# Side-chain chemistry at a nanobody interface with a photolyase

This site on deoxyribodipyrimidine photo-lyase from the Bacillus cereus group mixes aliphatic side chains with charged residues and exposed backbone. A binder must cover the nonpolar surface without leaving polar groups buried and unpaired. All structures and binding outcomes described here were computed, and none was measured.

Target sequence: MQNKIIVMFQKDFRLYDNPALFEAVQSGEVLPVYVQDETFSIGSAAKWWLRHAIMDVQKQLKALGSTLIIRKGNTQEEILSLIKQLDITAEYWNSCYDPDRLKSNQKMKMILEDKGIICKEFNSHL

Starting nanobody: QVQLVESGGGLVQPGGSLRLSCAASGSFQFLKYQGWYRQAPGEQRESVASMGKLFGQSYADSVKGRFTISRDNAKNTVALQMNSLKPEDTAVYYCHAFFLVDDEDDTYWGQGTQVTVSS

In silico complex, binder last:
Amino acid sequence: MQNKIIVMFQKDFRLYDNPALFEAVQSGEVLPVYVQDETFSIGSAAKWWLRHAIMDVQKQLKALGSTLIIRKGNTQEEILSLIKQLDITAEYWNSCYDPDRLKSNQKMKMILEDKGIICKEFNSHL
Amino acid sequence: QVQLVESGGGLVQPGGSLRLSCAASGSFQFLKYQGWYRQAPGEQRESVASMGKLFGQSYADSVKGRFTISRDNAKNTVALQMNSLKPEDTAVYYCHAFFLVDDEDDTYWGQGTQVTVSS
């Protein structure tokens, strides 16, 4: 069975200096995913930046022959749905130091590992 | 209004071949990720083959070397060539894809096509 790996994009929409993406492309088939989750409140200026960052990363991924899969809803529910529908074997992400996201990622890691999904968190900051 | 329709299933003897086709229709943007899954009665659905441009094709270990996934961009179709078929390949085969709908990539599944490998 080929490894299928979700690479979760949260706040750092970059292809360069992206340890989670770099490791994932060497480990298996990569599904880059962003979940638009309204439970994480952000301001108007941040929403503008986020929209542009998403568009830019989508263009870069398409140039590499890939694409960003965009979901809307609760992050945990959407990721679990993708895992079940597509037989995902792993989820990789870069550390996010926002307390709400950190807590959410830790909870998701526990749930996914209980289901036998390999989870890897990467330190992309110094 | 997006539809995926599988065809090409049927009854074949062990060692035989079949070619499944998955045609996309309706109002949609280009397919992003596409794959074939199968489900035997009483079993969980399993991934058989998938197509992603970054890494080419991906196959389950049980079908490597026997199955080949390919795409015809002109017809918006994806095919699964199945050679050296075994009784264990008996299942309903489903096509799966992502389509962009209302700024969200939705998952779509076909209704399935039966493949039966029996003497």

Residues are numbered sequentially along each chain, without an antibody numbering scheme. Each variant was made from the parent sequence, meaning the best design up to that point.

## Contacts with the target's strands and neighbouring helix

Replacing binder Tyr33 with Ser and Thr107 with Asn lowered predicted affinity. Tyr33 had rested against target Leu31, and Thr107 against target Gln85. The variant could not be placed reliably, so a loss of nonpolar cover was only a possible explanation.

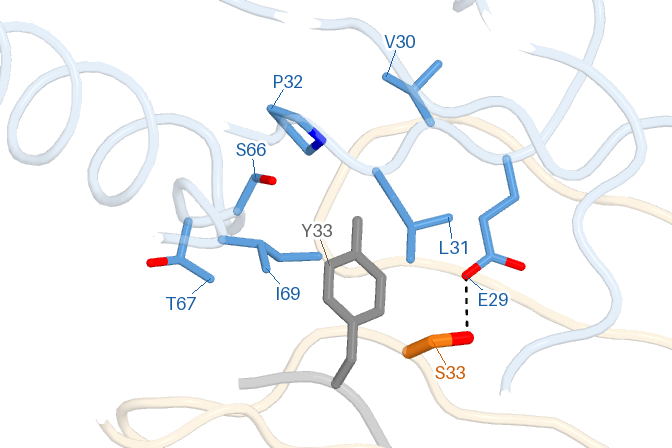
Tyr33 to Ser near target Leu31, with the old side chain gray, the new one orange and target residues blue. Each close-up shows one of several predicted models, with close polar atoms joined by dashes; the text goes by what most predictions agree on, which may be fewer bonds.

With binder Asp106 to Arg and Thr107 to Ile, predicted affinity was much higher, and this variant became the parent sequence. Ile107 reached target Leu86 as well as Gln85, plausibly extending the hydrophobic contact, although binder His96 left Leu86. Arg106 only grazed target Arg71, giving up the aspartate's salt bridge. Binder Glu104 also lost its bridge to Arg71 but moved clear of the like-charged target Glu78. Neither replacement could be credited alone.

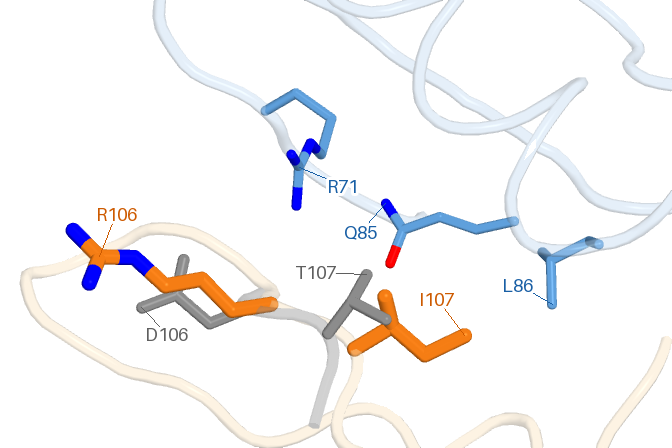
Thr107 to Ile and Asp106 to Arg, with target Arg71, Gln85 and Leu86.

Binder Tyr33 to Gln and Lys53 to Leu raised predicted affinity, and both were carried forward. Gln33 stayed on target Leu31 but lacked the tyrosine's hydrogen bond to target Lys4 and contact with Leu86. Leu53 lay against target Glu29 without the former salt bridge. Binder His96 regained target Leu86, while Asp61 lost its bond to target Met1. These changes, mostly losses, did not readily explain the gain.

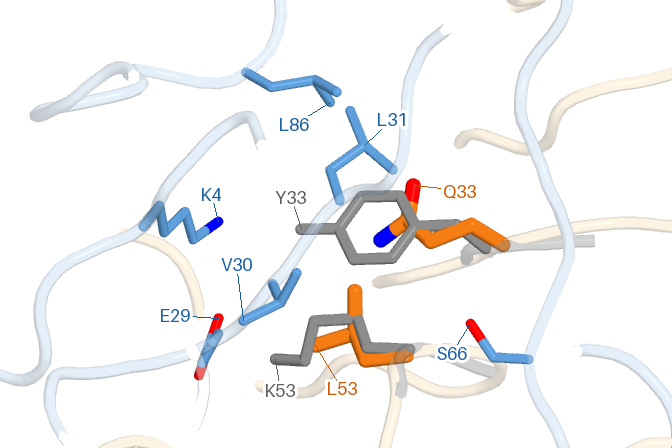
Lys53 to Leu and Tyr33 to Gln, with target Lys4, Glu29, Leu31 and Leu86.

Predicted affinity fell sharply with binder Leu53 to Lys and Asp105 to His. In the parent sequence, Leu53 touched target Glu29, and Asp105 hydrogen-bonded along the target strand at Ile70 and Arg71. No dependable complex emerged to show which contact had suffered.

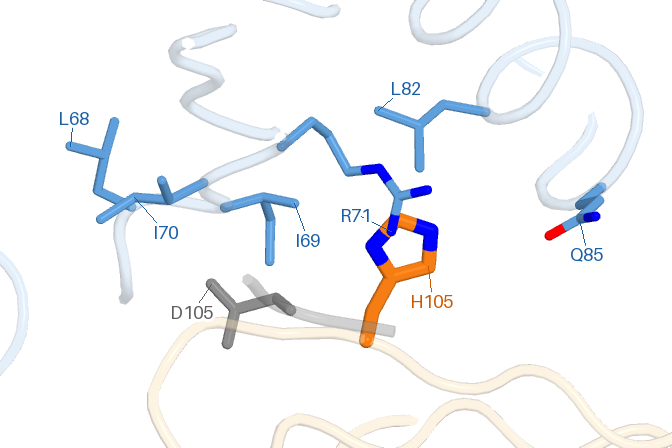
Asp105 to His beside target Ile69, Ile70 and Arg71.

A variant combining binder Leu53 to Thr, Phe98 to Met, Asp102 to Asn and Asp103 to Asn had much lower predicted affinity. Its placement was uncertain. The aspartates had been peripheral, whereas Phe98 had covered target Ile69, Leu82 and Leu86, making loss of the ring a plausible cause.

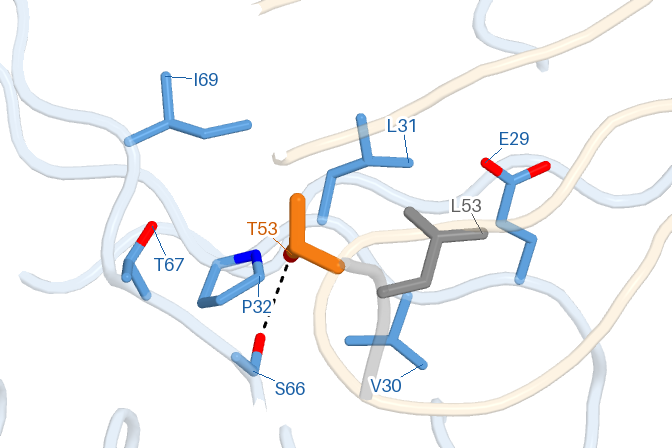
Leu53 to Thr near target Glu29, Val30 and Leu31.

## CDR2 and the target's loop and strand edge

Binder Lys32 to Tyr with Leu54 to Asn gave lower predicted affinity. Leu54 had nestled among target Leu21, Val25, Val30 and Leu64, a nonpolar setting probably ill suited to an amide. Asn54 instead met target Gly65 and the backbone of Leu64, while Tyr32 lacked the lysine's bond to the target Leu68 backbone. The binder shifted, and its Tyr37 exchanged bonds to target Lys4 and Leu86 for one to Asp87.

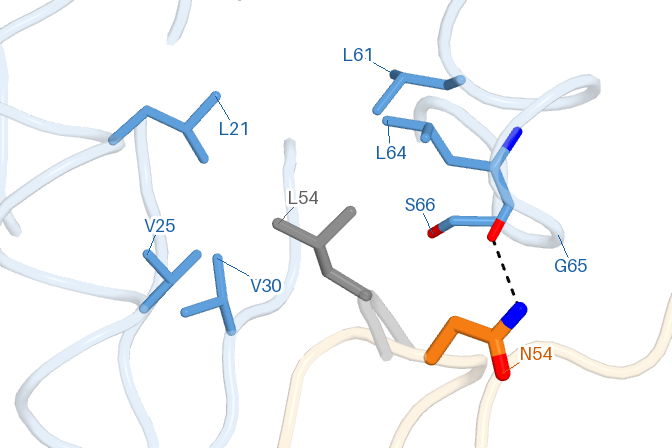
Leu54 to Asn among target Leu21, Val25, Val30, Leu64 and Gly65.

Predicted affinity was far lower after binder Ser50 to Gly, Ser58 to Gly, His96 to Lys and Asp105 to Gly. No reliable arrangement was found. The glycines removed side chains that had bonded to target Gln2 and Glu29 (Ser58) and Ile70 (Asp105), and may have loosened the loops. Lysine added charge where His96 had met target Leu86.

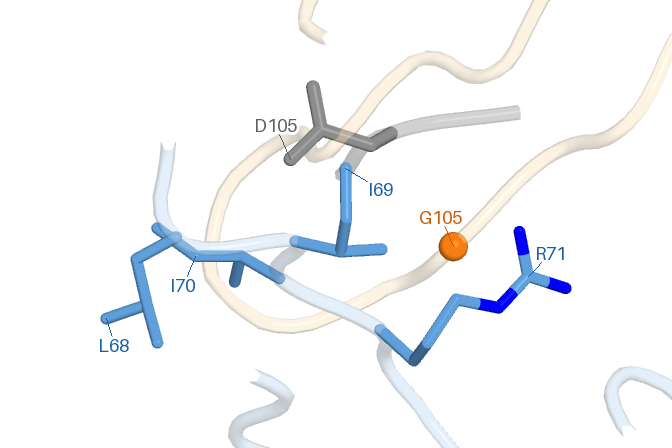
Asp105 to Gly, laid onto the parent's pose beside target Ile69, Ile70 and Arg71.

Together, binder Ser50 to Asn, Leu53 to Pro, Ser58 to Pro and Phe98 to Met greatly lowered predicted affinity. Asn50 and Pro58 made no persistent contact, and Pro53 lay on target Ser66 and Thr67 instead of Glu29, suggesting a rearranged CDR2. Met98 retained target Ile69 but not Leu82 or Leu86.

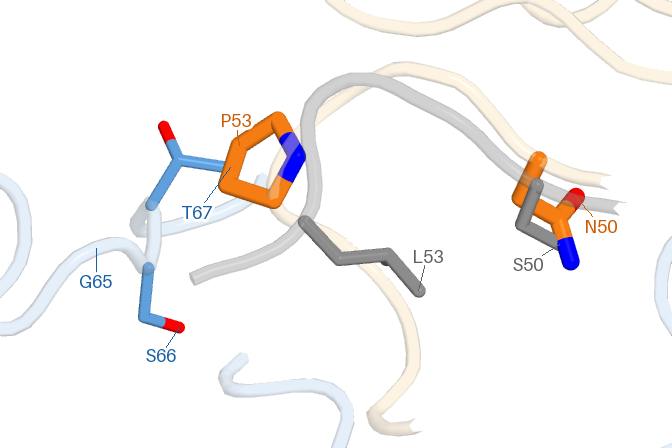
Leu53 to Pro and Ser50 to Asn near target Ser66 and Thr67, with the old binder laid onto the new pose.

The variant with binder Lys32 to Asn and Asp105 to Thr was lower in predicted affinity. Thr105 preserved the hydrogen bonds to the target strand, but the shorter Asn32 no longer reached target Leu68 or Ile69. Binder Gln33, His96 and Phe98 also lost target Leu31, Leu86 and Leu82, respectively, pointing to looser packing.

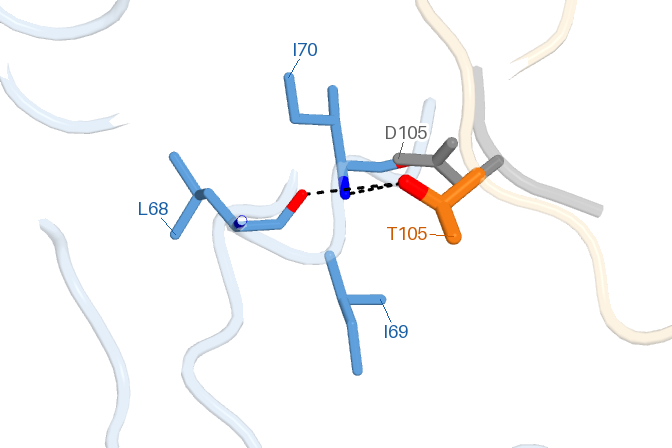
Asp105 to Thr beside target Leu68, Ile69 and Ile70.

Binder Ser50 to Thr and Asp102 to Glu produced much lower predicted affinity. Thr50 gained a hydrogen bond to target Glu29, while Glu102 found no lasting partner. Binder Gln33 lost its packing against target Leu31, as did Glu104 against target Arg71. These modest changes did not fully explain so large a drop.

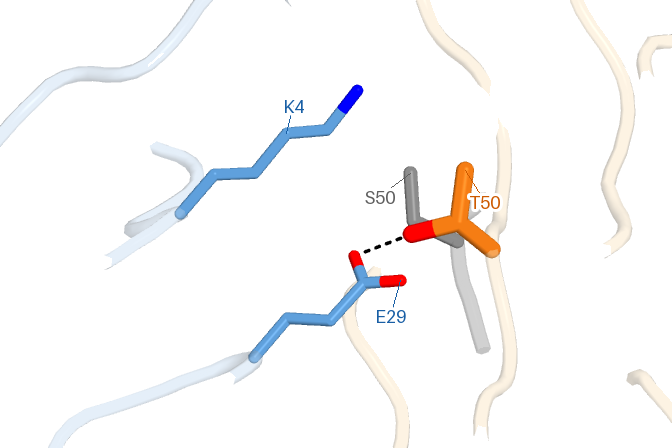
Ser50 to Thr near target Lys4 and Glu29, with the old binder laid onto the new pose.

## The aliphatic patch and its flanks

Predicted affinity dropped steeply with binder Phe98 to Leu and Ile107 to Val. The original pair had spanned target Ile69, Leu82, Gln85 and Leu86. Both replacements were hydrophobic but smaller, so side-chain volume may have mattered, although the complex was too uncertain to confirm this.

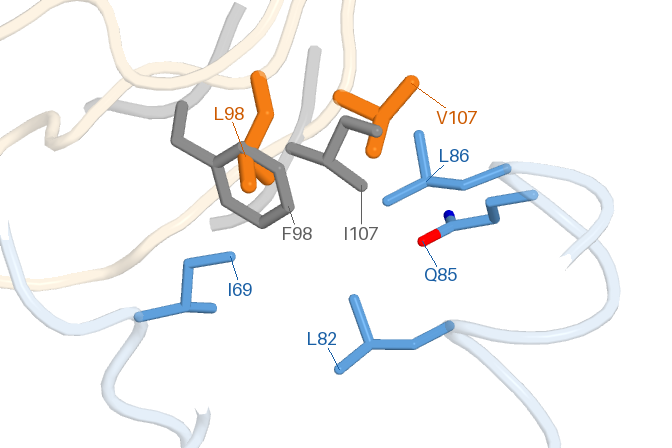
Phe98 to Leu and Ile107 to Val, with target Ile69, Leu82, Gln85 and Leu86.

For binder Gly52 to Arg with Arg106 to Ser, predicted affinity was much lower. The Gly52 backbone had bonded to target Ser66, while Arg106 had only brushed target Arg71. A long cation may have been hard to accommodate at position 52, but no trustworthy structure resulted.

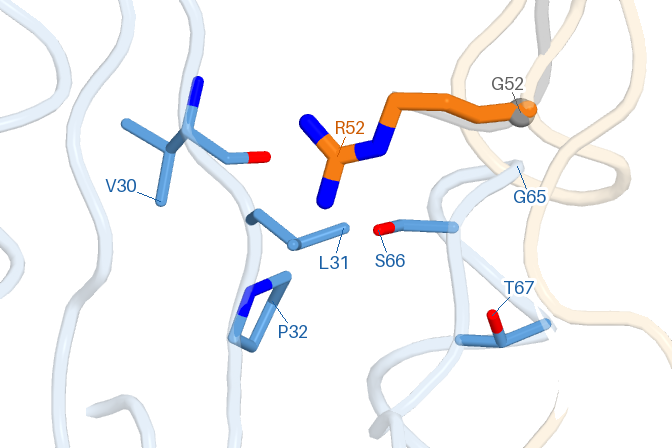
Gly52 to Arg, laid onto the parent's pose near target Val30, Leu31 and Ser66.

Binder Phe98 to Met and Arg106 to Lys left predicted affinity far lower. Lys106, like arginine, scarcely met target Arg71, whereas Met98 kept target Ile69 and lost Leu82 and Leu86. Binder Lys32, Gln33 and Gly52 lost contacts with target Ile69, Leu31 and Ser66, respectively. The same losses had occurred in the proline-containing Met98 variant, suggesting that the ring helped seat the whole binder.

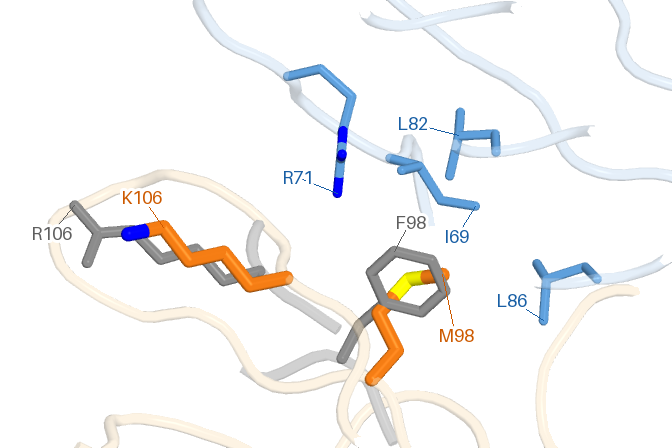
Phe98 to Met and Arg106 to Lys, with target Ile69, Arg71, Leu82 and Leu86.

Combining binder Gly52 to Ser, Leu53 to Gly, Phe55 to Leu and Asp105 to Glu lowered predicted affinity substantially. The replaced CDR2 residues had contacted target Ser66, Glu29 and Val25, and the longer glutamate may have disturbed bonding to target Ile70. The binding mode was unresolved, leaving the cause open.

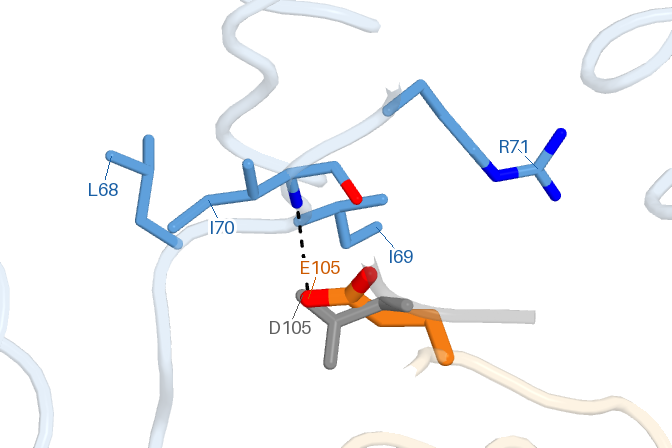
Asp105 to Glu beside target Ile69, Ile70 and Arg71.

With binder Lys32 to Arg, Leu53 to Ile, Leu54 to Trp and Phe98 to His, predicted affinity was far lower. No credible placement was obtained. Tryptophan may have been too bulky for the leucine's niche by target Val25 and Leu64, and histidine too polar for the patch around target Leu82.

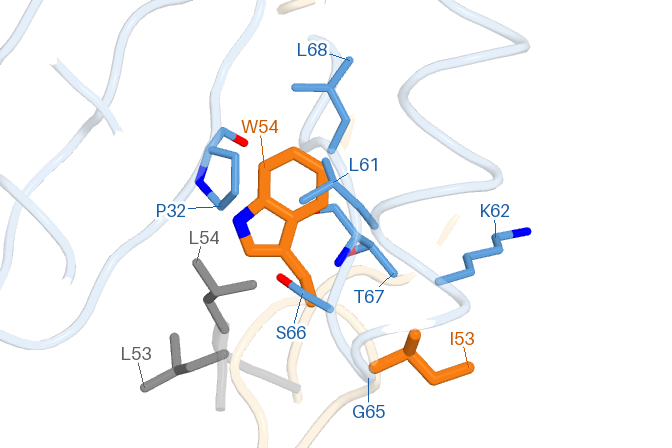
Leu54 to Trp and Leu53 to Ile, laid onto the parent's pose near target Leu61, Gly65 and Ser66.

## The surfaces around target Glu29 and Ile70

Binder Ser58 to Asp, Asp102 to Pro, Arg106 to Thr and Ile107 to Met gave much lower predicted affinity. Asp58 put a carboxylate where serine had bonded to target Glu29, inviting repulsion, and Met107 replaced the branched side chain on target Gln85 and Leu86. Without a reliable complex, any explanation remained tentative.

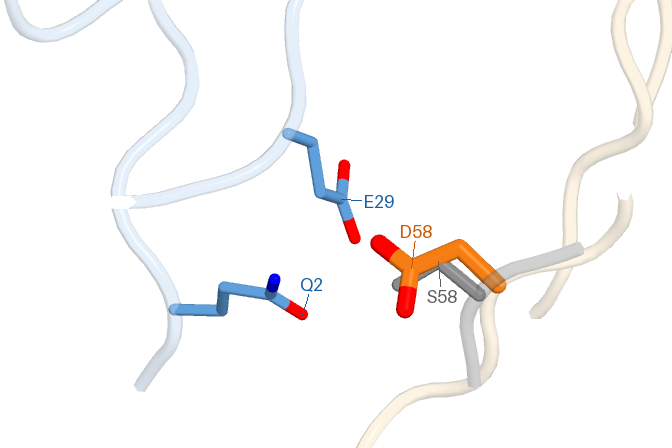
Ser58 to Asp, laid onto the parent's pose near target Gln2 and Glu29.

Predicted affinity was higher with binder Gly52 to Tyr, Leu53 to Lys, Glu104 to Val and Asp105 to His, and this variant became the parent sequence. In place of glycine's bond to target Ser66, Tyr52 lay against target Lys4, Glu29, Leu31 and Leu86, with its backbone bonded to Glu29 and Val30. Lys53 bonded to target Gln2. Val104 stayed on target Arg71 and Lys72 without glutamate's hydrogen bond, and His105 kept the strand bonds while adding target Thr67. Binder Lys32 moved to target Gly65 and Ser66. Lys53 and His105 had earlier fared badly as a pair, so their effect apparently depended on Tyr52, Val104 or both.

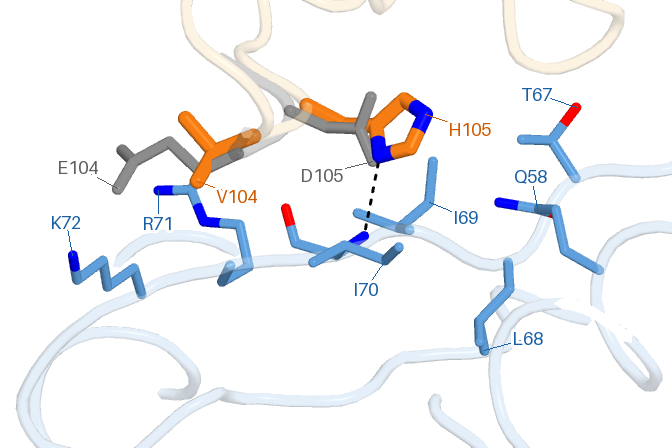
Asp105 to His and Glu104 to Val along target Thr67 through Lys72.

Binder Ser58 to Val with His105 to Glu sharply lowered predicted affinity. Valine could not supply the serine's hydrogen bond to target Glu29, and glutamate replaced a ring that had lain on target Thr67, Ile69 and Ile70. Either may have contributed, but the variant could not be positioned with confidence.

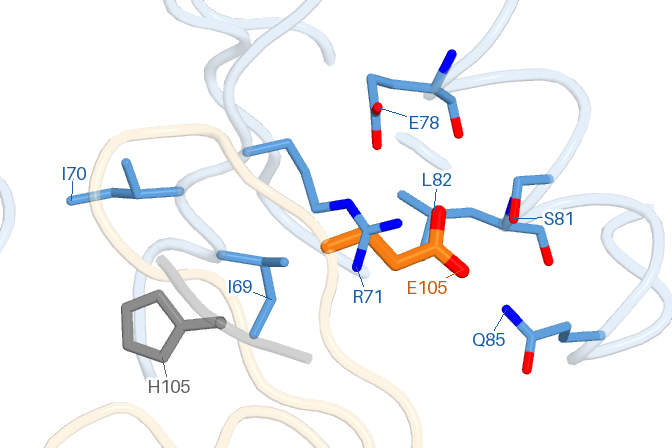
His105 to Glu, laid onto the parent's pose near target Ile69, Ile70, Arg71 and Glu78.

## The whole interface

The best design carried Tyr33 to Gln, Gly52 to Tyr, Glu104 to Val, Asp105 to His, Asp106 to Arg and Thr107 to Ile, with binder position 53 restored to lysine. Its interface was confidently modelled, and its predicted affinity was much higher than that of the starting nanobody.

Final sequence: QVQLVESGGGLVQPGGSLRLSCAASGSFQFLKQQGWYRQAPGEQRESVASMYKLFGQSYADSVKGRFTISRDNAKNTVALQMNSLKPEDTAVYYCHAFFLVDDVHRIYWGQGTQVTVSS

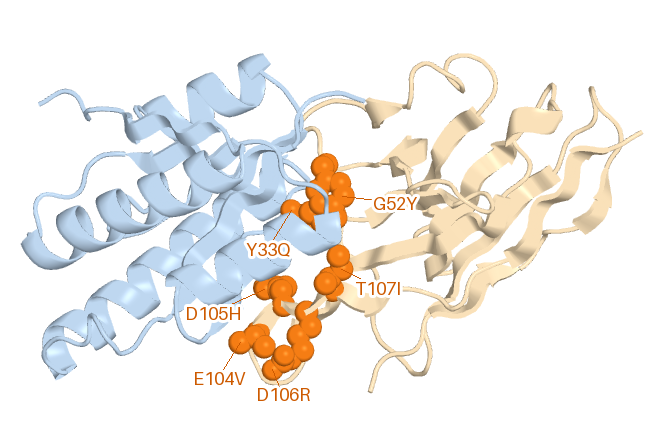
The final complex, with the target pale blue, the binder pale orange and side chains that differ from the start as orange spheres.

The predictions favored broad nonpolar cover of target Leu31, Ile69, Leu82 and Leu86, supplied by aromatic rings at binder positions 52 and 98 and isoleucine at 107, with Gln33 alongside. They also favored leucine at binder position 54 against target Val25, and small hydroxyl side chains at 50 and 58 facing target Glu29. Binder position 105 paired its backbone with target Ile70 and accepted aspartate or, in a suitable context, histidine. Salt bridges to target Arg71 appeared dispensable.

The predictions disfavored variants that replaced binder Phe98, Ile107, Leu54, Lys32, Ser50 or Ser58, or put glutamate or glycine at 105. Because every variant carried several replacements, these preferences were inferred from combinations.